The target was an SH3 domain-containing protein from Streptomyces.

Target sequence: MRMFRKIAVAGTAAAVSTVLFAGTALAAPSYAEGLVVSSSGVKVRANATTTSRVVGSLGPWEKVRLSCQVQAKWVEGNNIWYRLHGQPGWVSARYVHNYTVVEWC

Starting minibinder sequence: SLEELLRMLDELLEMVKRGASLDEIEEFLRFMERRLREFKRRVRSGDAEERRIADRFEEILEAFREWIEERRRKQAQ

This is the structural model for those sequences.
């Protein structure tokens, strides 16, 4: 249970370096974390729909970075889709489960 | 704690990657399931976000259990 806060970096190098070491070591990533839970993997789609162009795929038990979530096309009882972090595309939350907080887009 | 559960998830994934036996994986999964139940009890009256994360974690462990069962069926064929 840690509070990650970006500490303003403006000040003398000596004092800021001491605080930054503690804060830098605890800086939160700009993405959430999820896991591919489908034994067949998951398609990465251009949009949050099952009919949009497939732009990639992820394998089973692959850790993935997530930027945000939306409600969109239903997939087997789940209408949540994740936007991937650091790459284009969307994955259905039916096949990728977050285990850290995912913000709404 | 959530940090403990995250470290255990990393260990479970590493066990799968290195080809640990299904018995070894399931034994570790049972241990994780106990820790998750303890975590869920602690967050029951707490932050709703923590409860949602605990539920998502539970779904991950359920998916692992289904994966183990499927692989055992294939090995028995």
């Amino acid at each position: 249970m840690r509070m990650f806060r970006k500490i303003a970096v403006a000040g003398t190098a000596a004092a800021v370096s001491t605080v930054l070491f503690a804060g830098t070591a605890l800086a939160a990533p700009s993405y959430a974390e999820g896991l591919v839970v489908s034994s067949s993997g998951v398609k990465v789609r251009a949009n949050a729909t099952t009919t949009s162009r497939v732009v990639g795929s992820l394998g089973p038990w692959e850790k993935v970075r997530l930027s945000c979530q939306v409600q969109a096309k239903w997939v087997e009882g789940n209408n949540i889709w994740y936007r991937l972090h650091g790459q284009p595309g969307w994955v259905s939350a039916r096949y990728v489960h977050n285990y850290t907080v995912v913000e709404w887009c | 704690s959530l940090e403990e559960l995250l470290r255990m998830l990393d260990e479970l994934l590493e066990m799968v990657k290195r080809g640990a036996s299904l018995d070894e994986i399931e034994e570790f999964l049972r241990f994780m399931e106990r820790r998750l139940r303890e975590f869920k009890r602690r967050v029951r009256s707490g932050d709703a976000e923590e409860r949602r994360i605990a539920d998502r974690f539970e779904e991950i462990l359920e998916a692992f259990r289904e994966w183990i069962e499927e692989r055992r069926r294939k090995q028995a064929q």

All structures and binding effects described here were predicted by computation, and none was measured.

The first mutant, F64V in helix 3 of the binder, was predicted to bind worse than its parent, the starting design. F64 had rested against target W61, whereas the valine mutant could not be placed reliably on the target. A small, branched side chain probably offered the broad tryptophan ring too little surface.

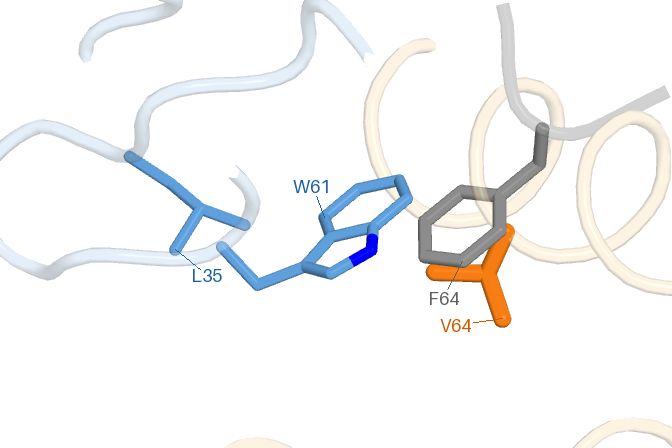
Binder mutation F64V near target L35 and W61, with the old side chain in gray, the new one in orange and target residues in blue. The close-ups each come from a single predicted structure, whose polar contacts are dashed; the description keeps to bonds found in a majority of the models.

F64K was predicted to be severely damaging, and its binding mode was also uncertain. Lysine is long but lacks a flat ring, and its charge may have been costly to bury beside target W61. The parent kept F64.

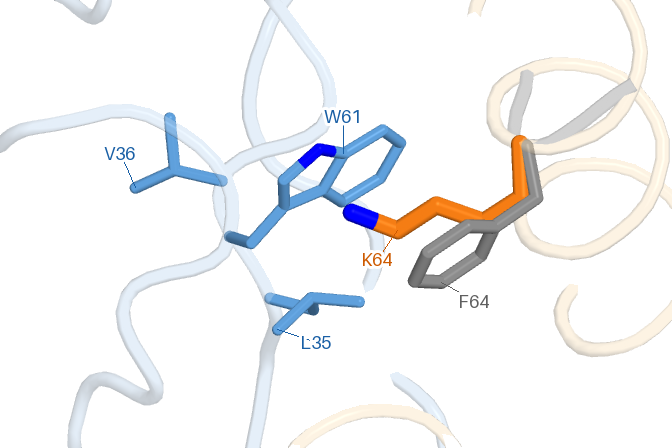
F64K overlaid on the parent's pose, with target L35, V36 and W61.

Combining E3W and L13Q in helix 1 with R56T in helix 3 lowered predicted affinity sharply and left no dependable model of the complex. Binder E3 had made no consistent contact, but L13 had lain against target L35 and K63, and R56 had contacted target H97 and hydrogen-bonded to N98. Either substitution at the interface could have contributed, and all three were discarded.

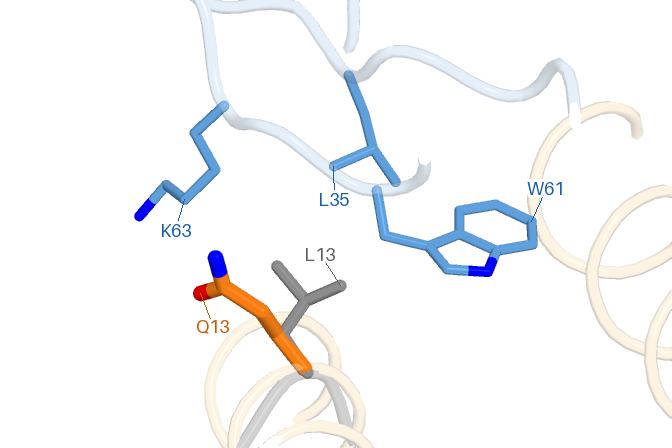
L13Q overlaid on the parent's pose, with target L35, W61 and K63.

E59S, in helix 3, was predicted to be beneficial and became the new parent. Both glutamate and serine only grazed target H97, so the contacts did not explain the gain. A small, uncharged side chain may simply have been easier to accommodate there.

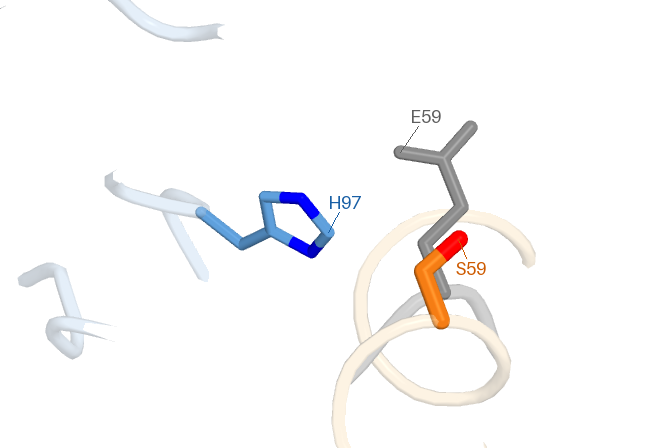
E59S beside target H97.

With V16R in helix 1, the modelled interface improved. Valine had not engaged the target consistently, but arginine reached target W61, an aromatic partner well suited to its long chain and flat, cationic tip. The binder also repositioned, and its R56 gained a hydrogen bond to target Y82, so the benefit may have been partly indirect. R16 was carried forward.

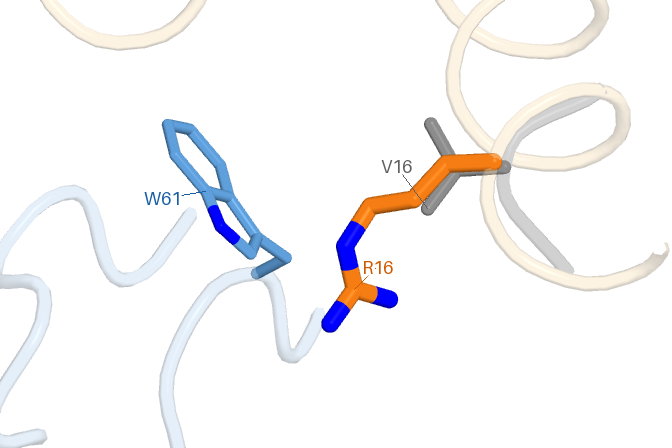
V16R and target W61, with the parent superimposed on the mutant's pose.

S59Q was predicted to be deleterious, so serine stayed. Contact with target H97 remained marginal. Glutamine is uncharged but about as long as the original glutamate, suggesting that size mattered more than charge at this position.

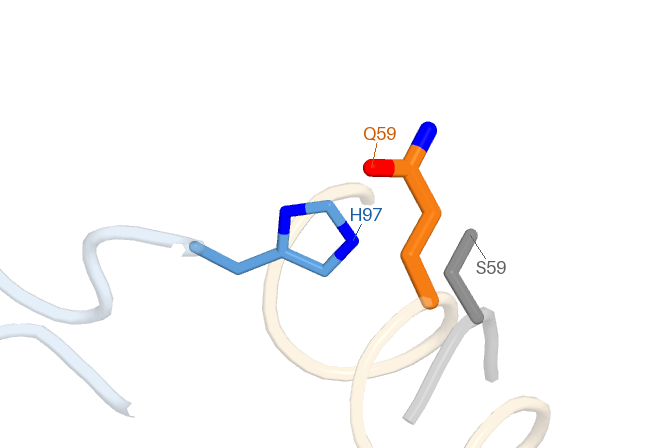
S59Q beside target H97.

The mutant carrying L13I, R56Y, F57V and F64L was predicted to bind far worse, with no trustworthy placement, and was set aside. In the parent, L13 met target L35 and K63, F57 brushed Y99, and F64 met W61. Binder R56 hydrogen-bonded to target Y82, N98 and the V96 backbone, a network tyrosine was unlikely to reproduce. With helices 1 and 3 both altered, no single mutation could be blamed.

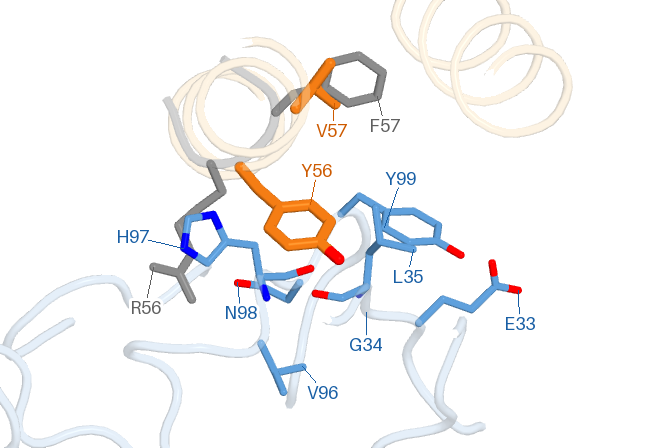
R56Y and F57V overlaid on the parent's pose, with target E33, G34, L35 and V96 through Y99.

L6H, V43I and R52Q together were predicted to be advantageous, and all three entered the parent. In helix 1, H6 preserved the leucine's contact with target Y99 and added a hydrogen bond to its backbone, as a ring bearing polar nitrogens can. Binder positions 43, in a loop, and 52, in helix 3, had no persistent target contact before or after. H6 was therefore the likeliest contributor, although it was not tested alone.

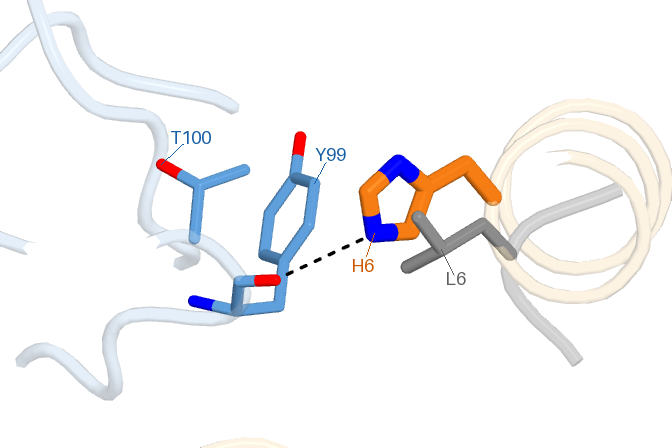
L6H with target Y99 and T100.

Predicted affinity was much lower for L13W. Tryptophan still touched target K63 and formed a hydrogen bond to the W61 backbone, but it lost the leucine's contact with target L35. The new bond apparently could not compensate for a poorer nonpolar fit, and L13 was retained.

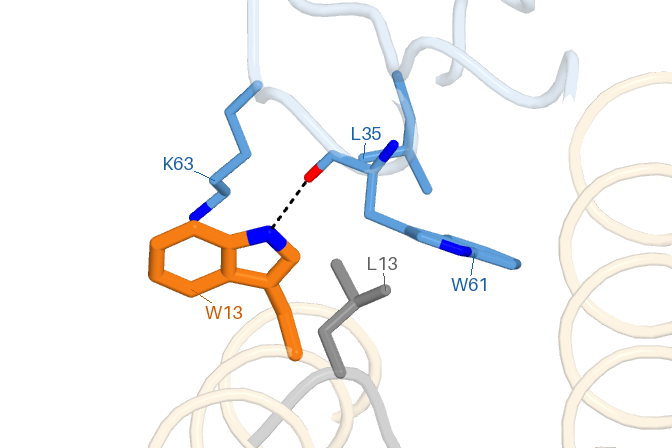
L13W with target L35, W61 and K63.

E49D, in helix 3, was predicted to be neutral and was not adopted. Aspartate lay against target V101 as glutamate had, suggesting that the extra methylene group mattered little.

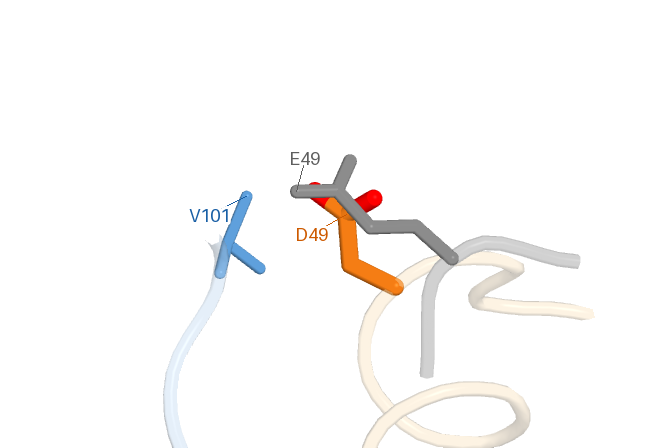
E49D beside target V101.

The modelled interface deteriorated greatly with L9I, D10T and F64Y, and the binder's position became uncertain. In helix 1, L9 had contacted target Y99, and D10 had formed a salt bridge with target K63 that uncharged threonine could not replace. F64Y added a hydroxyl to the ring facing target W61. The lost charge pair was one plausible cause among these changes, none of which was kept.

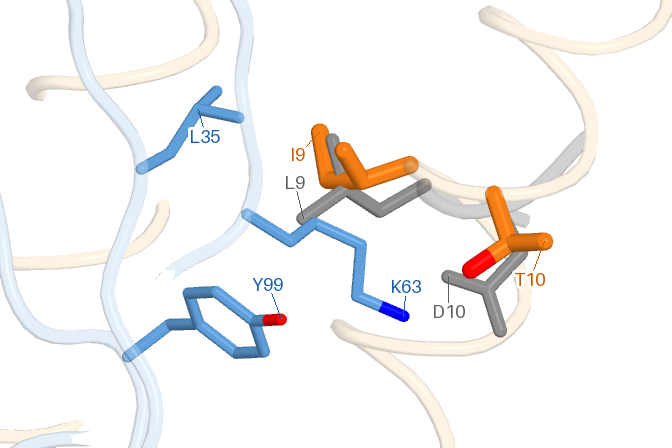
L9I and D10T overlaid on the parent's pose, with target L35, K63 and Y99.

L9S, E49R, R56K and S59G were jointly predicted to be highly deleterious, yielded no reliable complex and were dropped. Serine offered target Y99 less nonpolar surface than L9, and E49R reversed the charge beside target V101. Lysine could hardly match the hydrogen bonds of R56 to target Y82, N98 and the backbone of A93 and V96. Glycine, which tends to destabilize helices, removed the S59 hydroxyl that by then bonded to target H97. These effects could not be separated.

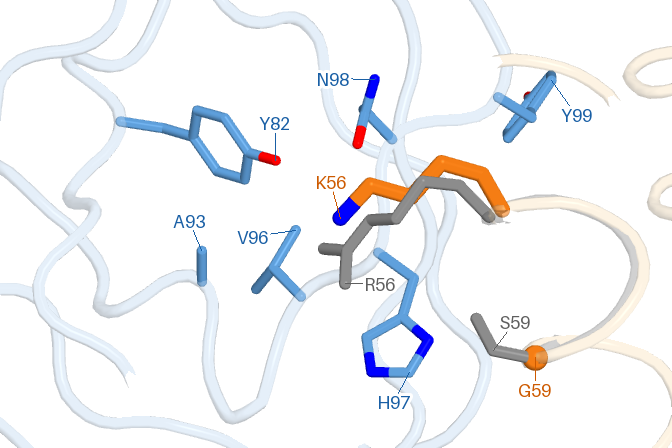
R56K and S59G overlaid on the parent's pose, with target Y82, A93 and V96 through Y99.

The combination of E27R, E49D, R56Q and A63H was predicted to bind better and became the parent. Binder position 27, in helix 2, stayed clear of the target, while D49 maintained contact with target V101. Q56 kept the hydrogen bond to target N98 but gave up the arginine's other bonds. In helix 3, H63 touched target V37, whereas alanine had touched both V37 and W61. The contacts did not account for the gain, but they suggested that the wider R56 network was dispensable in this setting.

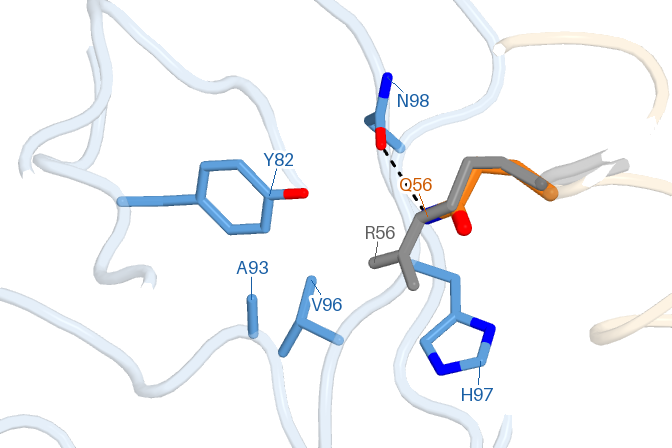
R56Q with target Y82, A93, V96, H97 and N98.

L9D was predicted to be strongly damaging and was rejected. Leucine had lain against the ring of target Y99, while the aspartate mutant had no well-defined binding mode. A short, charged side chain probably both sacrificed that nonpolar contact and resisted burial.

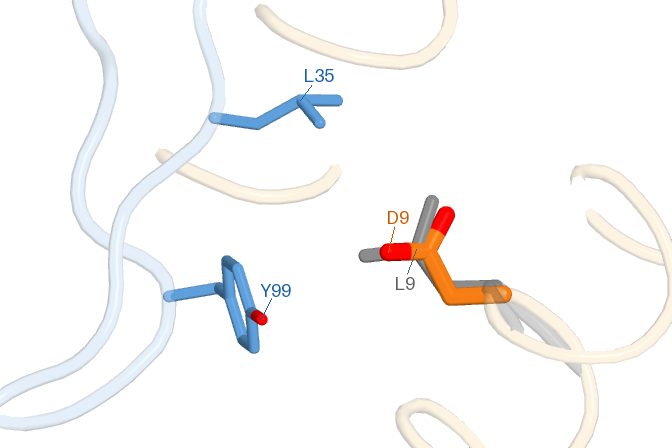
L9D overlaid on the parent's pose, with target L35 and Y99.

Q52F, I53A and Q56V, all in helix 3, gave lower predicted affinity, leaving the parent unchanged. Both glutamines had been hydrogen-bonding to target N98, and I53 had contacted target Y99, T100 and V101. The mutant docked differently, with F52 against target T49, A72 and K73, A53 against N47, and V56 against V70 and A72. Losing the amides and the isoleucine's bulk together probably weakened the preference for the original site.

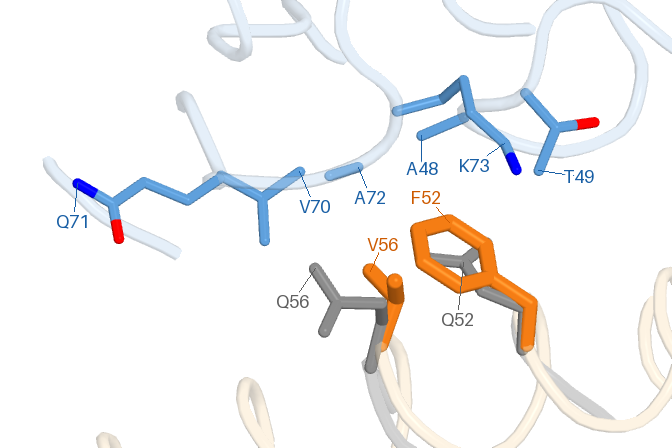
Q56V and Q52F with target A48, T49 and V70 through K73, the parent being superimposed on the mutant's pose.

F64V, now made in the current parent, was predicted to bind far worse. This time valine was modelled in contact with target W61, as phenylalanine had been. Merely reaching the tryptophan seemed insufficient, which again pointed to the broad aromatic face of F64, and that residue stayed.

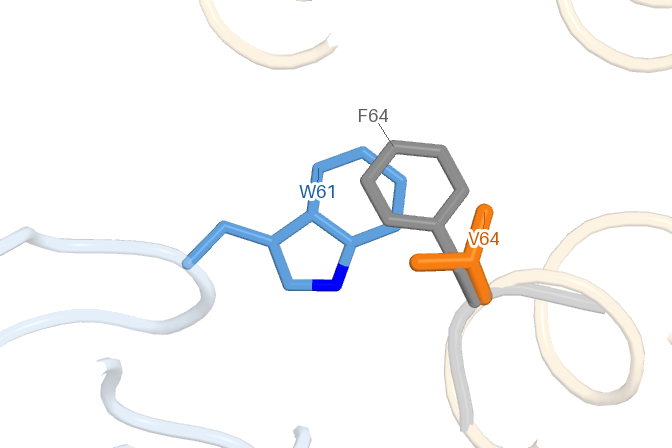
F64V and target W61, with the parent superimposed on the mutant's pose.

With I53L, S59N and I60V in helix 3, the modelled interface deteriorated. Positions 53 and 59 disengaged from the target, and V60 met target V37 and H97 where isoleucine had met H97 and Y99. As the binder moved, H6 traded its bond with the target Y99 backbone for one with H97, L9 reached target L35, and D10 bonded to target Y99. Binder L13 and D49 lost target K63 and V101, respectively. These similar-looking substitutions seemed collectively to unsettle the fit and were not kept.

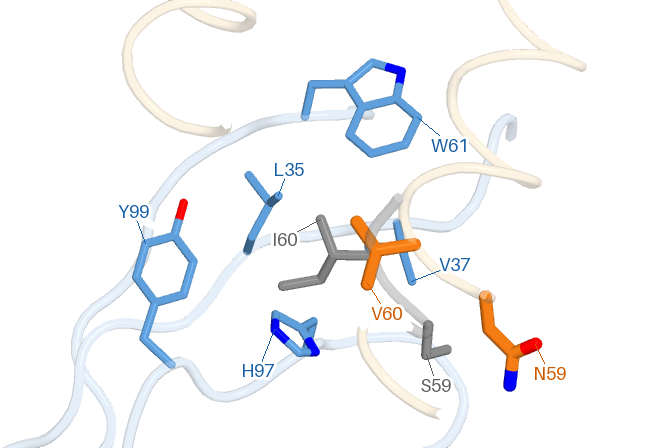
I60V and S59N with target L35, V37, W61, H97 and Y99.

The best design thus carried L6H, V16R, E27R, V43I, E49D, R52Q, R56Q, E59S and A63H. It was predicted to bind far better than the starting design, with a confidently modelled interface.

Final sequence: SLEELHRMLDELLEMRKRGASLDEIERFLRFMERRLREFKRRIRSGDADERQIADQFESILEHFREWIEERRRKQAQ

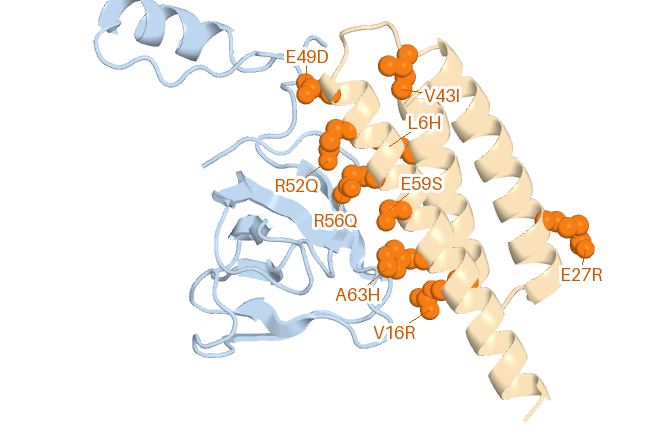
The whole final complex, with the target in pale blue, the binder in pale orange and side chains that differ from the start as orange spheres.

For this target, the predictions favored nonpolar contacts from helices 1 and 3 around target W61, L35 and Y99. Single mutations supported phenylalanine at binder position 64 and arginine at 16 against W61, leucine at 13 against L35 and K63, and leucine at 9 against Y99. Binder I53, F57 and I60 also surrounded Y99, and W67 met W61, although their individual contributions were not isolated.

Among polar positions, the predictions favored a small serine at binder position 59 beside target H97, and accepted either acidic residue at 49 beside V101. The best model also paired binder D10 with target K63, H6 with the Y99 backbone, and Q52 and Q56 with N98, choices supported only by combined mutations. The changes to avoid were valine or lysine at 64, aspartate at 9, tryptophan at 13, and the longer glutamate or glutamine at 59. Extra hydrogen bonds were no guarantee of higher predicted affinity, particularly when they came at the expense of a nonpolar contact.